User: The target is a bacterial Stage 0 sporulation protein A homolog: MKVLNFEDSVYKANAIRKVLNQCGVAKIELVSNVEDGLQMLKNAEDAGAPFDLIITDMHYPMKQGAVSDTEAGEKLVQLLQEQGKQTKVIVCSSRNMKLPGVYGCIWYSEISDWEEELCDLVREMEKNR
The starting antibody Fv is: VH: QVQLKESGPGLVAPSQSLSITCTVSGFSLKRQSMNWVRQPPGKGLEWLGMINPEGKTSYNSALKSRLSISKDNSKSQVFLKMNSLHTDDTARYYCARLYLPGMDYWGQGTTLTVSS VL: DIQMTQSPASLSASVGETVTITCRASGNANNLVAWYQQKQGKSPQLLVYYAGWLADGVPSRFSGSGSGTQYSLKINSLQPEDFGSYYCQHYPNGRVTFGGGTKLEIK

This is the structural model for those sequences.
């Protein structure tokens, strides 16, 4: 399983990586904006090694050097849906929220079981492969 | 090494049907949307329709009644059929890959002439 | 469907000049606008996507801009290889609309 994480917080990115490593996922790449992430998705597709899973925050820049956009994760999901892309998306947000059309939504909080929820979703995806 | 190549009949009589094949390599049709676009001589680009990774299609509403797009993922082929041809359908026909958010790869196109 | 009205239809310019081509959308296009170059006898090539993001390998003298209903392609310091036709495109919801095109000719 190959994962692309859209996240501009180093601490959150490291936390997500640790959880994924613990549930058997070793191929994890990080990107902090929509433009670079779309290029990484394209490059992986053209190299014959596409990403299986996207984990995204909601707030990060649309491009390198831009201010954070509070809707970047929503815009990413909408762009993927506009193309008919079938790559699974998990939202991992500090807001407890739902987003139509994604595989799952995880509330990233000290008081939630987000680590176990993330592993459960990944294990579910592995079973359905 | 993404490649797209159209092949078709070249010359067709009015009222007949068109069948064009786009053969792709370097990517999977299970993962990418494919588009058909035509260009009459000396004129602009006209979108005909699209097929997504799941096989769902969308068509130009003015042409929808005459168009059919399908694919064979195992053969890496996308098919365009157009019925009830008339001379206004004379054009160069392209297939193109739609990758976020644009058509990043195009075939060389194949010319269709509709003439009696 | 959103219609794209591209202008001008034809443009003459000299090498070294700067030109701007515009597309007006009939409604909010949400930056889902691309620009293509087509040289005589060749297939279209993607220049710009998401209103202002350059495709790989496109020279920095090309730039896209706009939001809402107004979008532009600017070509700074025209080179001989830049003459040809240019098209804008709107592409949301699996439905594509092209602008009418702009033929850029040498003066």
Where do they meet?

Expert: The heavy chain (HC) and light chain (LC) cover two helical stretches of the target, Val34 to Asp46 and Lys75 to Gln83, plus nearby loops. Numbering is sequential along each chain. Nothing here is measured in a lab: the structures are computed, and each effect is judged by how a prediction model scores the interface. Each variant is compared with the reference, the best design so far.

User: What happens with HC L100Q plus LC G94Y?

Expert: HC Leu100 packs against target Leu38 and Gln83, while LC Gly94 only grazes Glu82. The pair is predicted to bind far worse, and no reliable pose emerges. A polar amide may suit the leucine's partly greasy site poorly, or tyrosine may crowd the LC loop; the two effects cannot be separated.

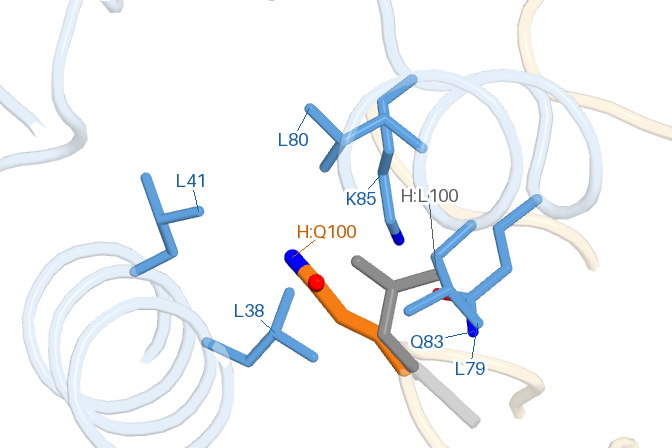
HC L100Q near target Leu38, Leu79 and Gln83, with the old side chain gray, the new one orange and target residues blue. Each close-up shows one of several predicted models, with close polar atoms joined by dashes; the text counts only contacts that most of the models share.

User: And LC L32Y?

Expert: LC Leu32 makes glancing contact with target Leu79. Predicted affinity is essentially unchanged, so the reference stays. Tyrosine rests on Gln78 and Leu79, and LC Pro92 settles against Glu82, but HC Asp104 now lies near the like-charged Asp46, possibly offsetting the added packing.

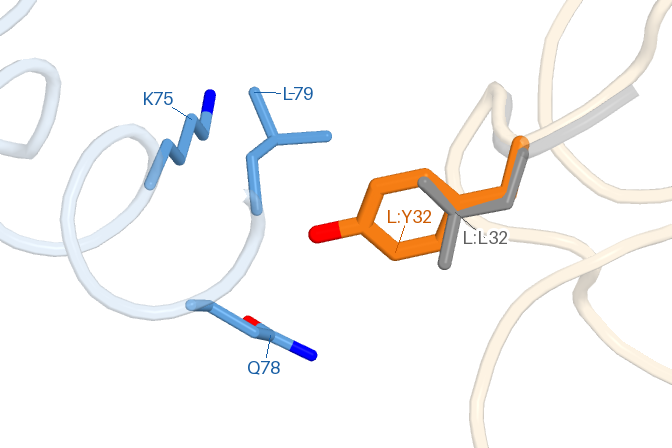
LC L32Y beside target Lys75, Gln78 and Leu79.

User: What about HC R31H with LC D56R?

Expert: HC Arg31 forms a salt bridge with target Glu45, packs on Pro50 and hydrogen-bonds to the Phe51 backbone, though it sits near the positive Lys85. LC Asp56 hydrogen-bonds to Gln39. Predicted affinity decreases sharply, leaving no trustworthy pose. Histidine, shorter and mostly neutral, probably cannot keep the salt bridge, although the LC charge reversal could also be responsible.

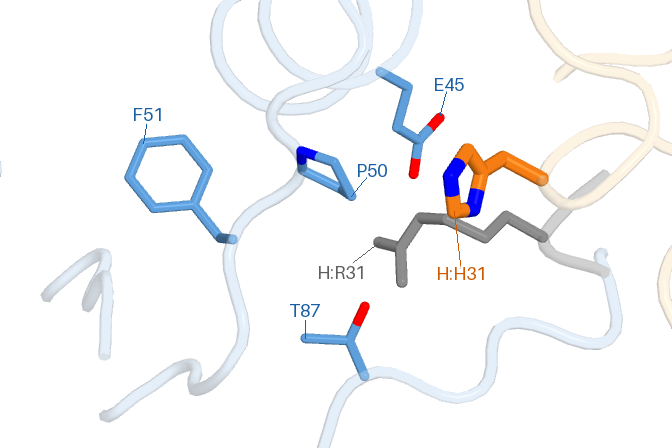
HC R31H with target Glu45, Pro50 and Phe51.

User: How does HC S33M fare?

Expert: HC Ser33 hydrogen-bonds to the backbone of target Gln83. The variant is level with the reference by the score. Methionine packs against that same glutamine, apparently an even trade for the hydrogen bond.

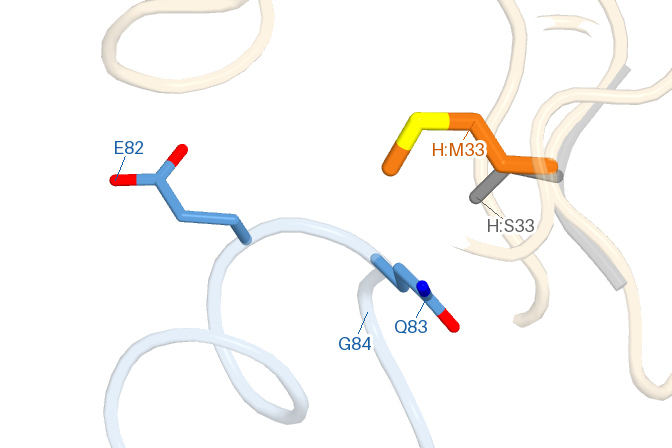
HC S33M next to target Glu82, Gln83 and Gly84.

User: And HC Y105F?

Expert: HC Tyr105 just brushes target Lys42 and Asp46. Removing its hydroxyl is predicted to leave binding about the same. Phenylalanine keeps both marginal contacts, suggesting the hydroxyl contributes little.

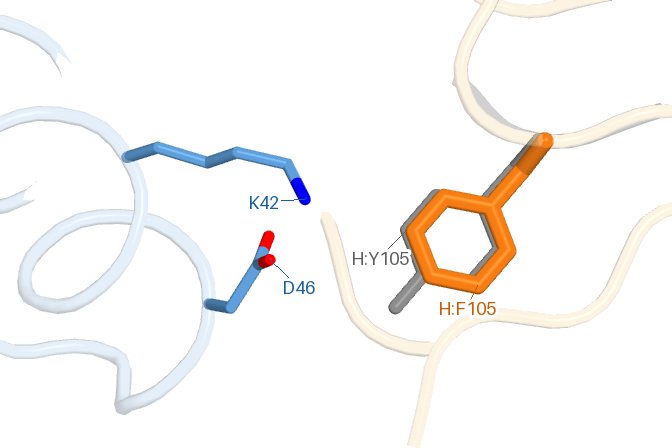
HC Y105F near target Lys42 and Asp46.

User: What do HC P53Y and HC R97Y do together?

Expert: HC Pro53 lies against target Gly84. HC Arg97 forms a salt bridge with Asp46, close to the like-charged Lys42. The combination is predicted to impair binding severely, and the model cannot place the antibody with confidence. Tyrosine cannot replace arginine's charge pairing, a plausible cause, but a bulky ring at 53 may also fit badly.

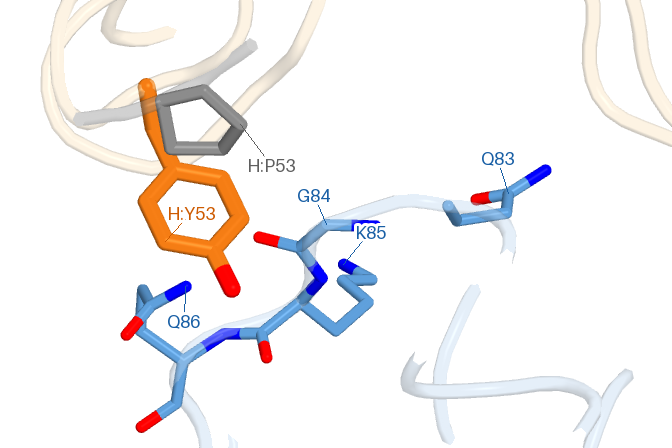
HC P53Y laid onto the reference pose, by target Gln83, Gly84 and Lys85.

User: Suppose HC P53V is paired with HC P101D?

Expert: These prolines contact target Gly84 and Leu79, respectively. The variant is far inferior by the score and has no dependable pose. Aspartate would put a charge against a hydrophobic leucine, and replacing two prolines may loosen both loops. Neither substitution can be singled out.

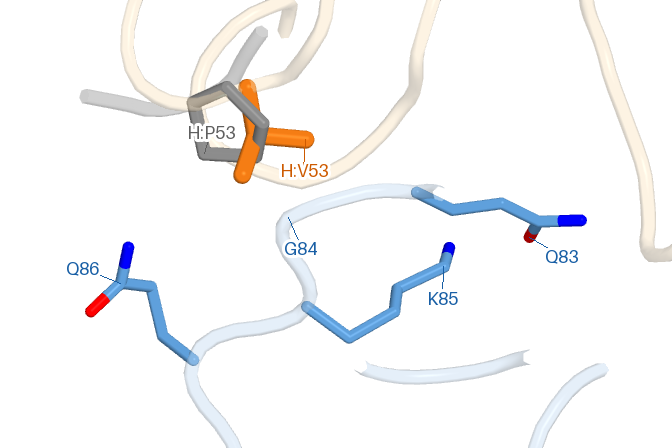
HC P53V near target Gln83, Gly84 and Lys85.

User: What about HC G26A?

Expert: HC Gly26 sits at the fringe of target Glu45 and Asp46. Predicted binding holds steady. Alanine only skims Asp46, so its methyl probably has little to pack against. HC Arg31 is no longer close to Lys85, with no evident benefit.

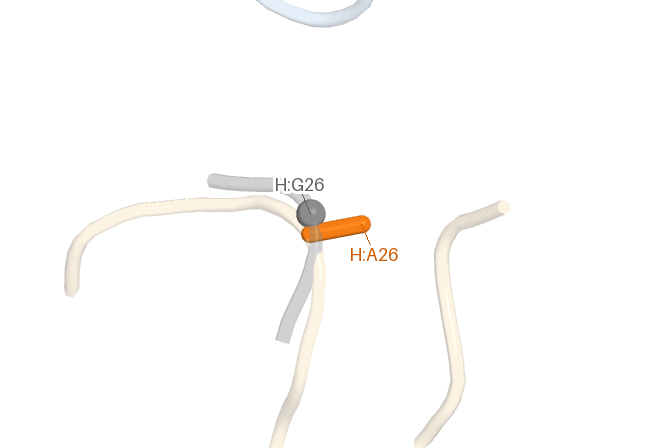
HC G26A, with no target residue close enough to be drawn.

User: And HC L100R with LC P92D?

Expert: HC Leu100 rests on target Leu38 and Gln83, and LC Pro92 lightly touches Glu82. This variant is predicted to bind much more weakly, with its placement uncertain. Arginine may be hard to bury beside Leu38, while aspartate could repel Glu82.

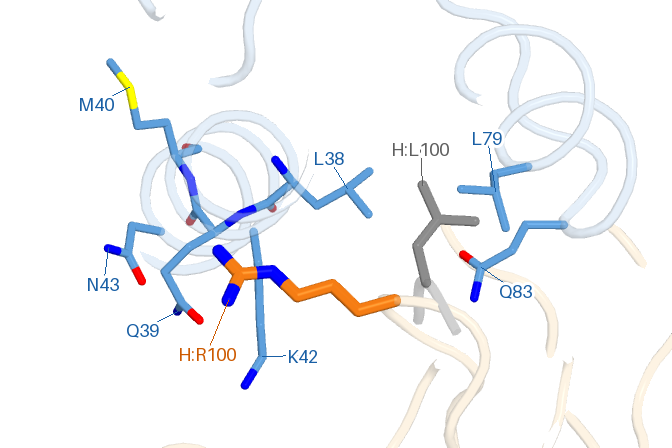
HC L100R laid onto the reference pose, among target Leu38, Lys42, Leu79 and Gln83.

User: What follows from HC Y99A plus HC L100Q?

Expert: HC Tyr99 packs on target Lys42 and Lys85 and hydrogen-bonds to the backbone of Leu41 and Lys42. HC Leu100 covers Leu38 and Gln83. Predicted affinity decreases steeply, and no convincing pose remains. Losing the ring and making its neighbor polar likely strips the loop of much of its nonpolar contact.

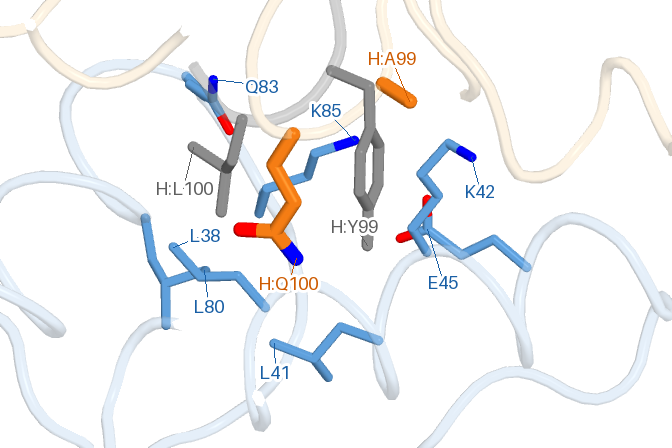
HC Y99A and L100Q with target Leu38, Leu41, Lys42, Gln83 and Lys85.

User: How about HC Y99W?

Expert: This replaces the same tyrosine, with its two lysine contacts and backbone hydrogen bonds. The substitution is predicted to improve binding, and the variant becomes the reference. Tryptophan gives up those bonds but packs on target Leu41, Lys42 and Lys85. Its broader ring probably suits the leucine and the lysines' hydrocarbon stems. HC Gln32 switches its hydrogen bond from Glu45 to Lys85, and the backbones of HC Arg31 and Leu98 gain bonds to Lys85 and Gln83, respectively.

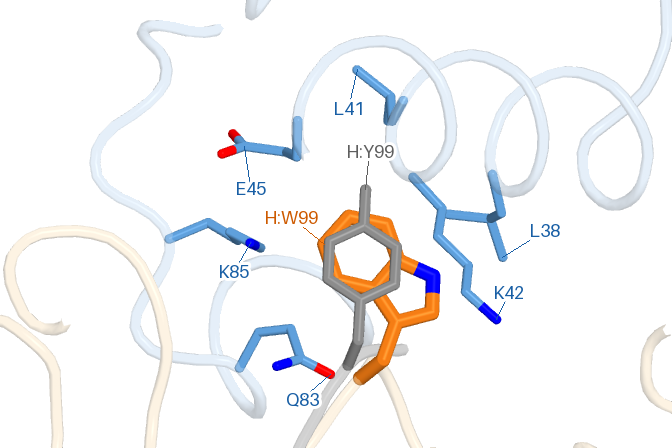
HC Y99W among target Leu38, Leu41, Lys42 and Lys85.

User: What about LC L32Y together with LC W53F?

Expert: In this reference, LC Leu32 grazes target Leu79, and LC Trp53 packs on Val34, Glu35 and Met62. Predicted affinity increases, so both substitutions carry forward. Tyr32 lies against Leu79 and Glu82. Phe53 keeps tryptophan's contacts and adds Leu38 and Lys63, and the LC Gly52 backbone hydrogen-bonds to Lys63, though HC Ser33 loses its bond to Gln83. The smaller ring may seat better in this largely hydrophobic patch. L32Y alone was neutral, which hints at W53F, but that comparison used an earlier reference and the two may cooperate.

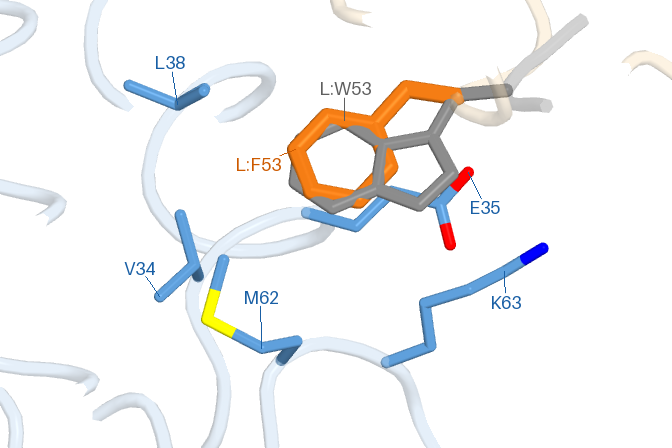
LC W53F against target Val34, Glu35, Leu38, Met62 and Lys63.

User: And HC L100Y?

Expert: HC Leu100 now contacts target Leu79, Gln83 and Lys85. The variant is predicted to bind about equally well and is not kept. Tyrosine packs only on Gln83, and the contacts do not explain why that costs nothing. The position may accept a large, uncharged ring more readily than glutamine or arginine, though those appeared only alongside other substitutions.

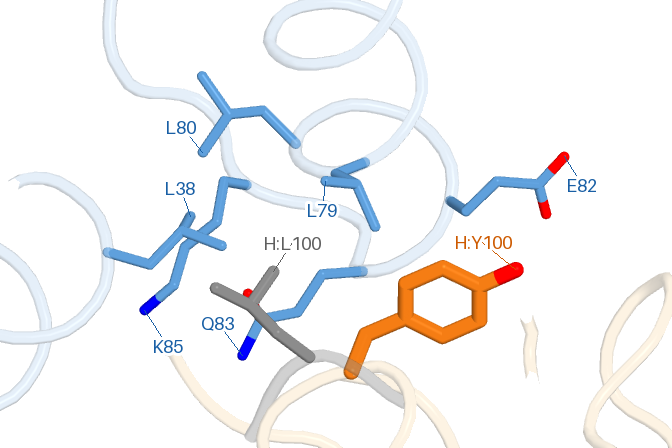
HC L100Y near target Leu79, Gln83 and Lys85.

User: What happens with HC D104V and LC Y50F?

Expert: HC Asp104 forms a salt bridge with target Lys42, and LC Tyr50 packs on Met62 and Leu79. Together the substitutions are predicted to impair binding greatly. The pose shifts: Val104 has no consistent target contact, Phe50 lies against Val34, Met62 and Lys75, and HC Trp99 trades Leu41 for Leu79. The lost salt bridge may have anchored the antibody, although a role for the missing hydroxyl cannot be excluded.

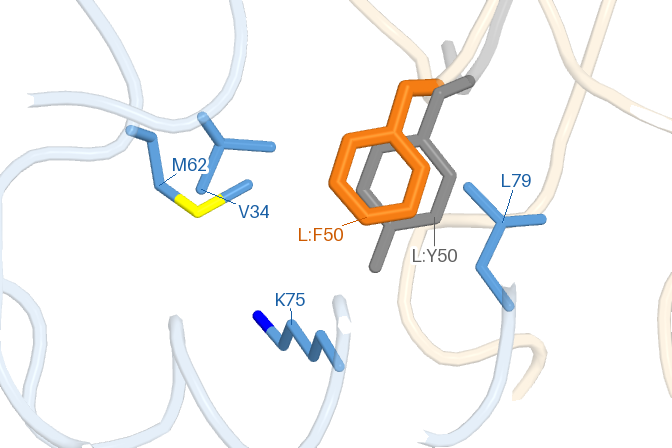
LC Y50F with target Val34, Met62, Lys75 and Leu79.

User: How do LC L54F and LC N93R fare?

Expert: LC Leu54 hydrogen-bonds through its backbone to target Glu35, and LC Asn93 now hardly reaches Glu82. Predicted affinity stays much the same, as does the reference. Phe54 keeps the bond, which needs no particular side chain. Arg93 packs on Glu82 and bonds to it through its own backbone, but forms no salt bridge, perhaps explaining why the charge adds little.

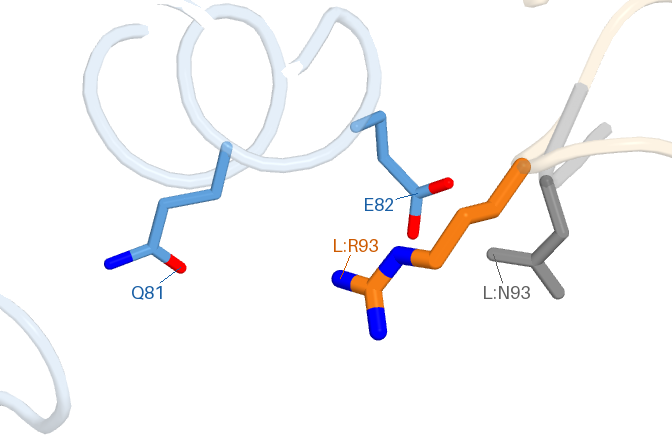
LC N93R beside target Gln81 and Glu82.

User: And HC Q32W with HC P53Q?

Expert: HC Gln32 hydrogen-bonds to target Glu45 and Lys85, while HC Pro53 no longer holds a stable contact. The pair is predicted to bind more tightly and becomes the reference. Trp32 packs on Lys42 and Glu45, and Gln53 rests on Gly84 and hydrogen-bonds to the Gln83 and Gly84 backbone. HC Trp99 moves from Leu41 and Glu45 toward Leu38. The new ring probably covers the charged residues' stems, while glutamine offers the target's backbone a flexible polar partner, unlike the earlier valine or tyrosine. Their individual shares are unknown.

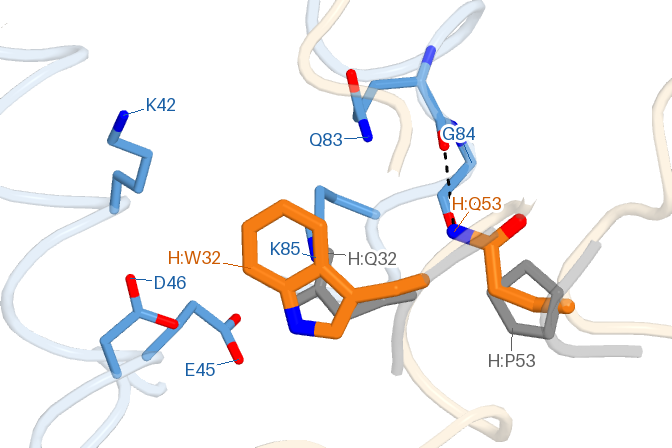
HC Q32W and P53Q with target Lys42, Glu45, Gln83 and Gly84.

User: Which design is best overall?

Expert: That one, carrying HC Q32W, P53Q and Y99W with LC L32Y and W53F. It is predicted to bind far better than the start, with a confidently modelled interface.
Its sequence is: VH: QVQLKESGPGLVAPSQSLSITCTVSGFSLKRWSMNWVRQPPGKGLEWLGMINQEGKTSYNSALKSRLSISKDNSKSQVFLKMNSLHTDDTARYYCARLWLPGMDYWGQGTTLTVSS VL: DIQMTQSPASLSASVGETVTITCRASGNANNYVAWYQQKQGKSPQLLVYYAGFLADGVPSRFSGSGSGTQYSLKINSLQPEDFGSYYCQHYPNGRVTFGGGTKLEIK

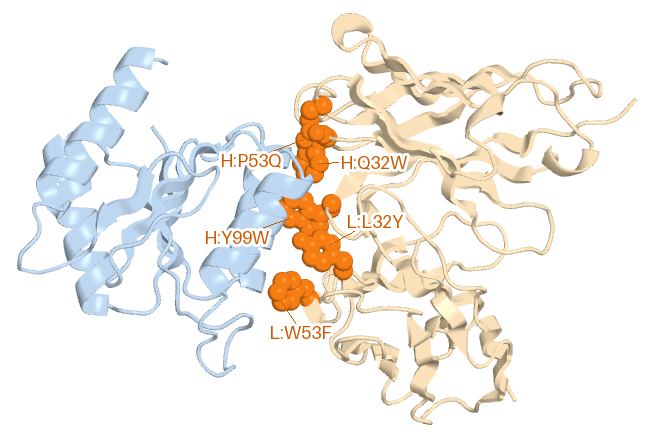
The final complex, with the target pale blue, the binder pale orange and side chains that differ from the start as orange spheres.

User: What does this target want from a binder?

Expert: The predictions favor aromatic packing supported by salt bridges. Tryptophan at HC 99, the only gain isolated by a single substitution, covers target Leu38 and Lys42. The paired gains support tryptophan at HC 32 against Lys42 and Glu45, phenylalanine at LC 53 on Val34, Leu38 and Met62, tyrosine at LC 32 by Leu79 and Glu82, and glutamine at HC 53 for the Gln83 and Gly84 backbone.

They also favor keeping HC Arg31, Arg97 and Asp104 opposite target Glu45, Asp46 and Lys42, respectively, along with leucine or tyrosine at HC 100, proline at HC 101 and tyrosine at LC 50. They argue against removing those charges, shrinking HC 99, or putting glutamine or arginine at HC 100 or aspartate at HC 101, though each warning rests on double substitutions. The changes tried at HC 26, 33 and 105 and LC 54 and 93 make little predicted difference.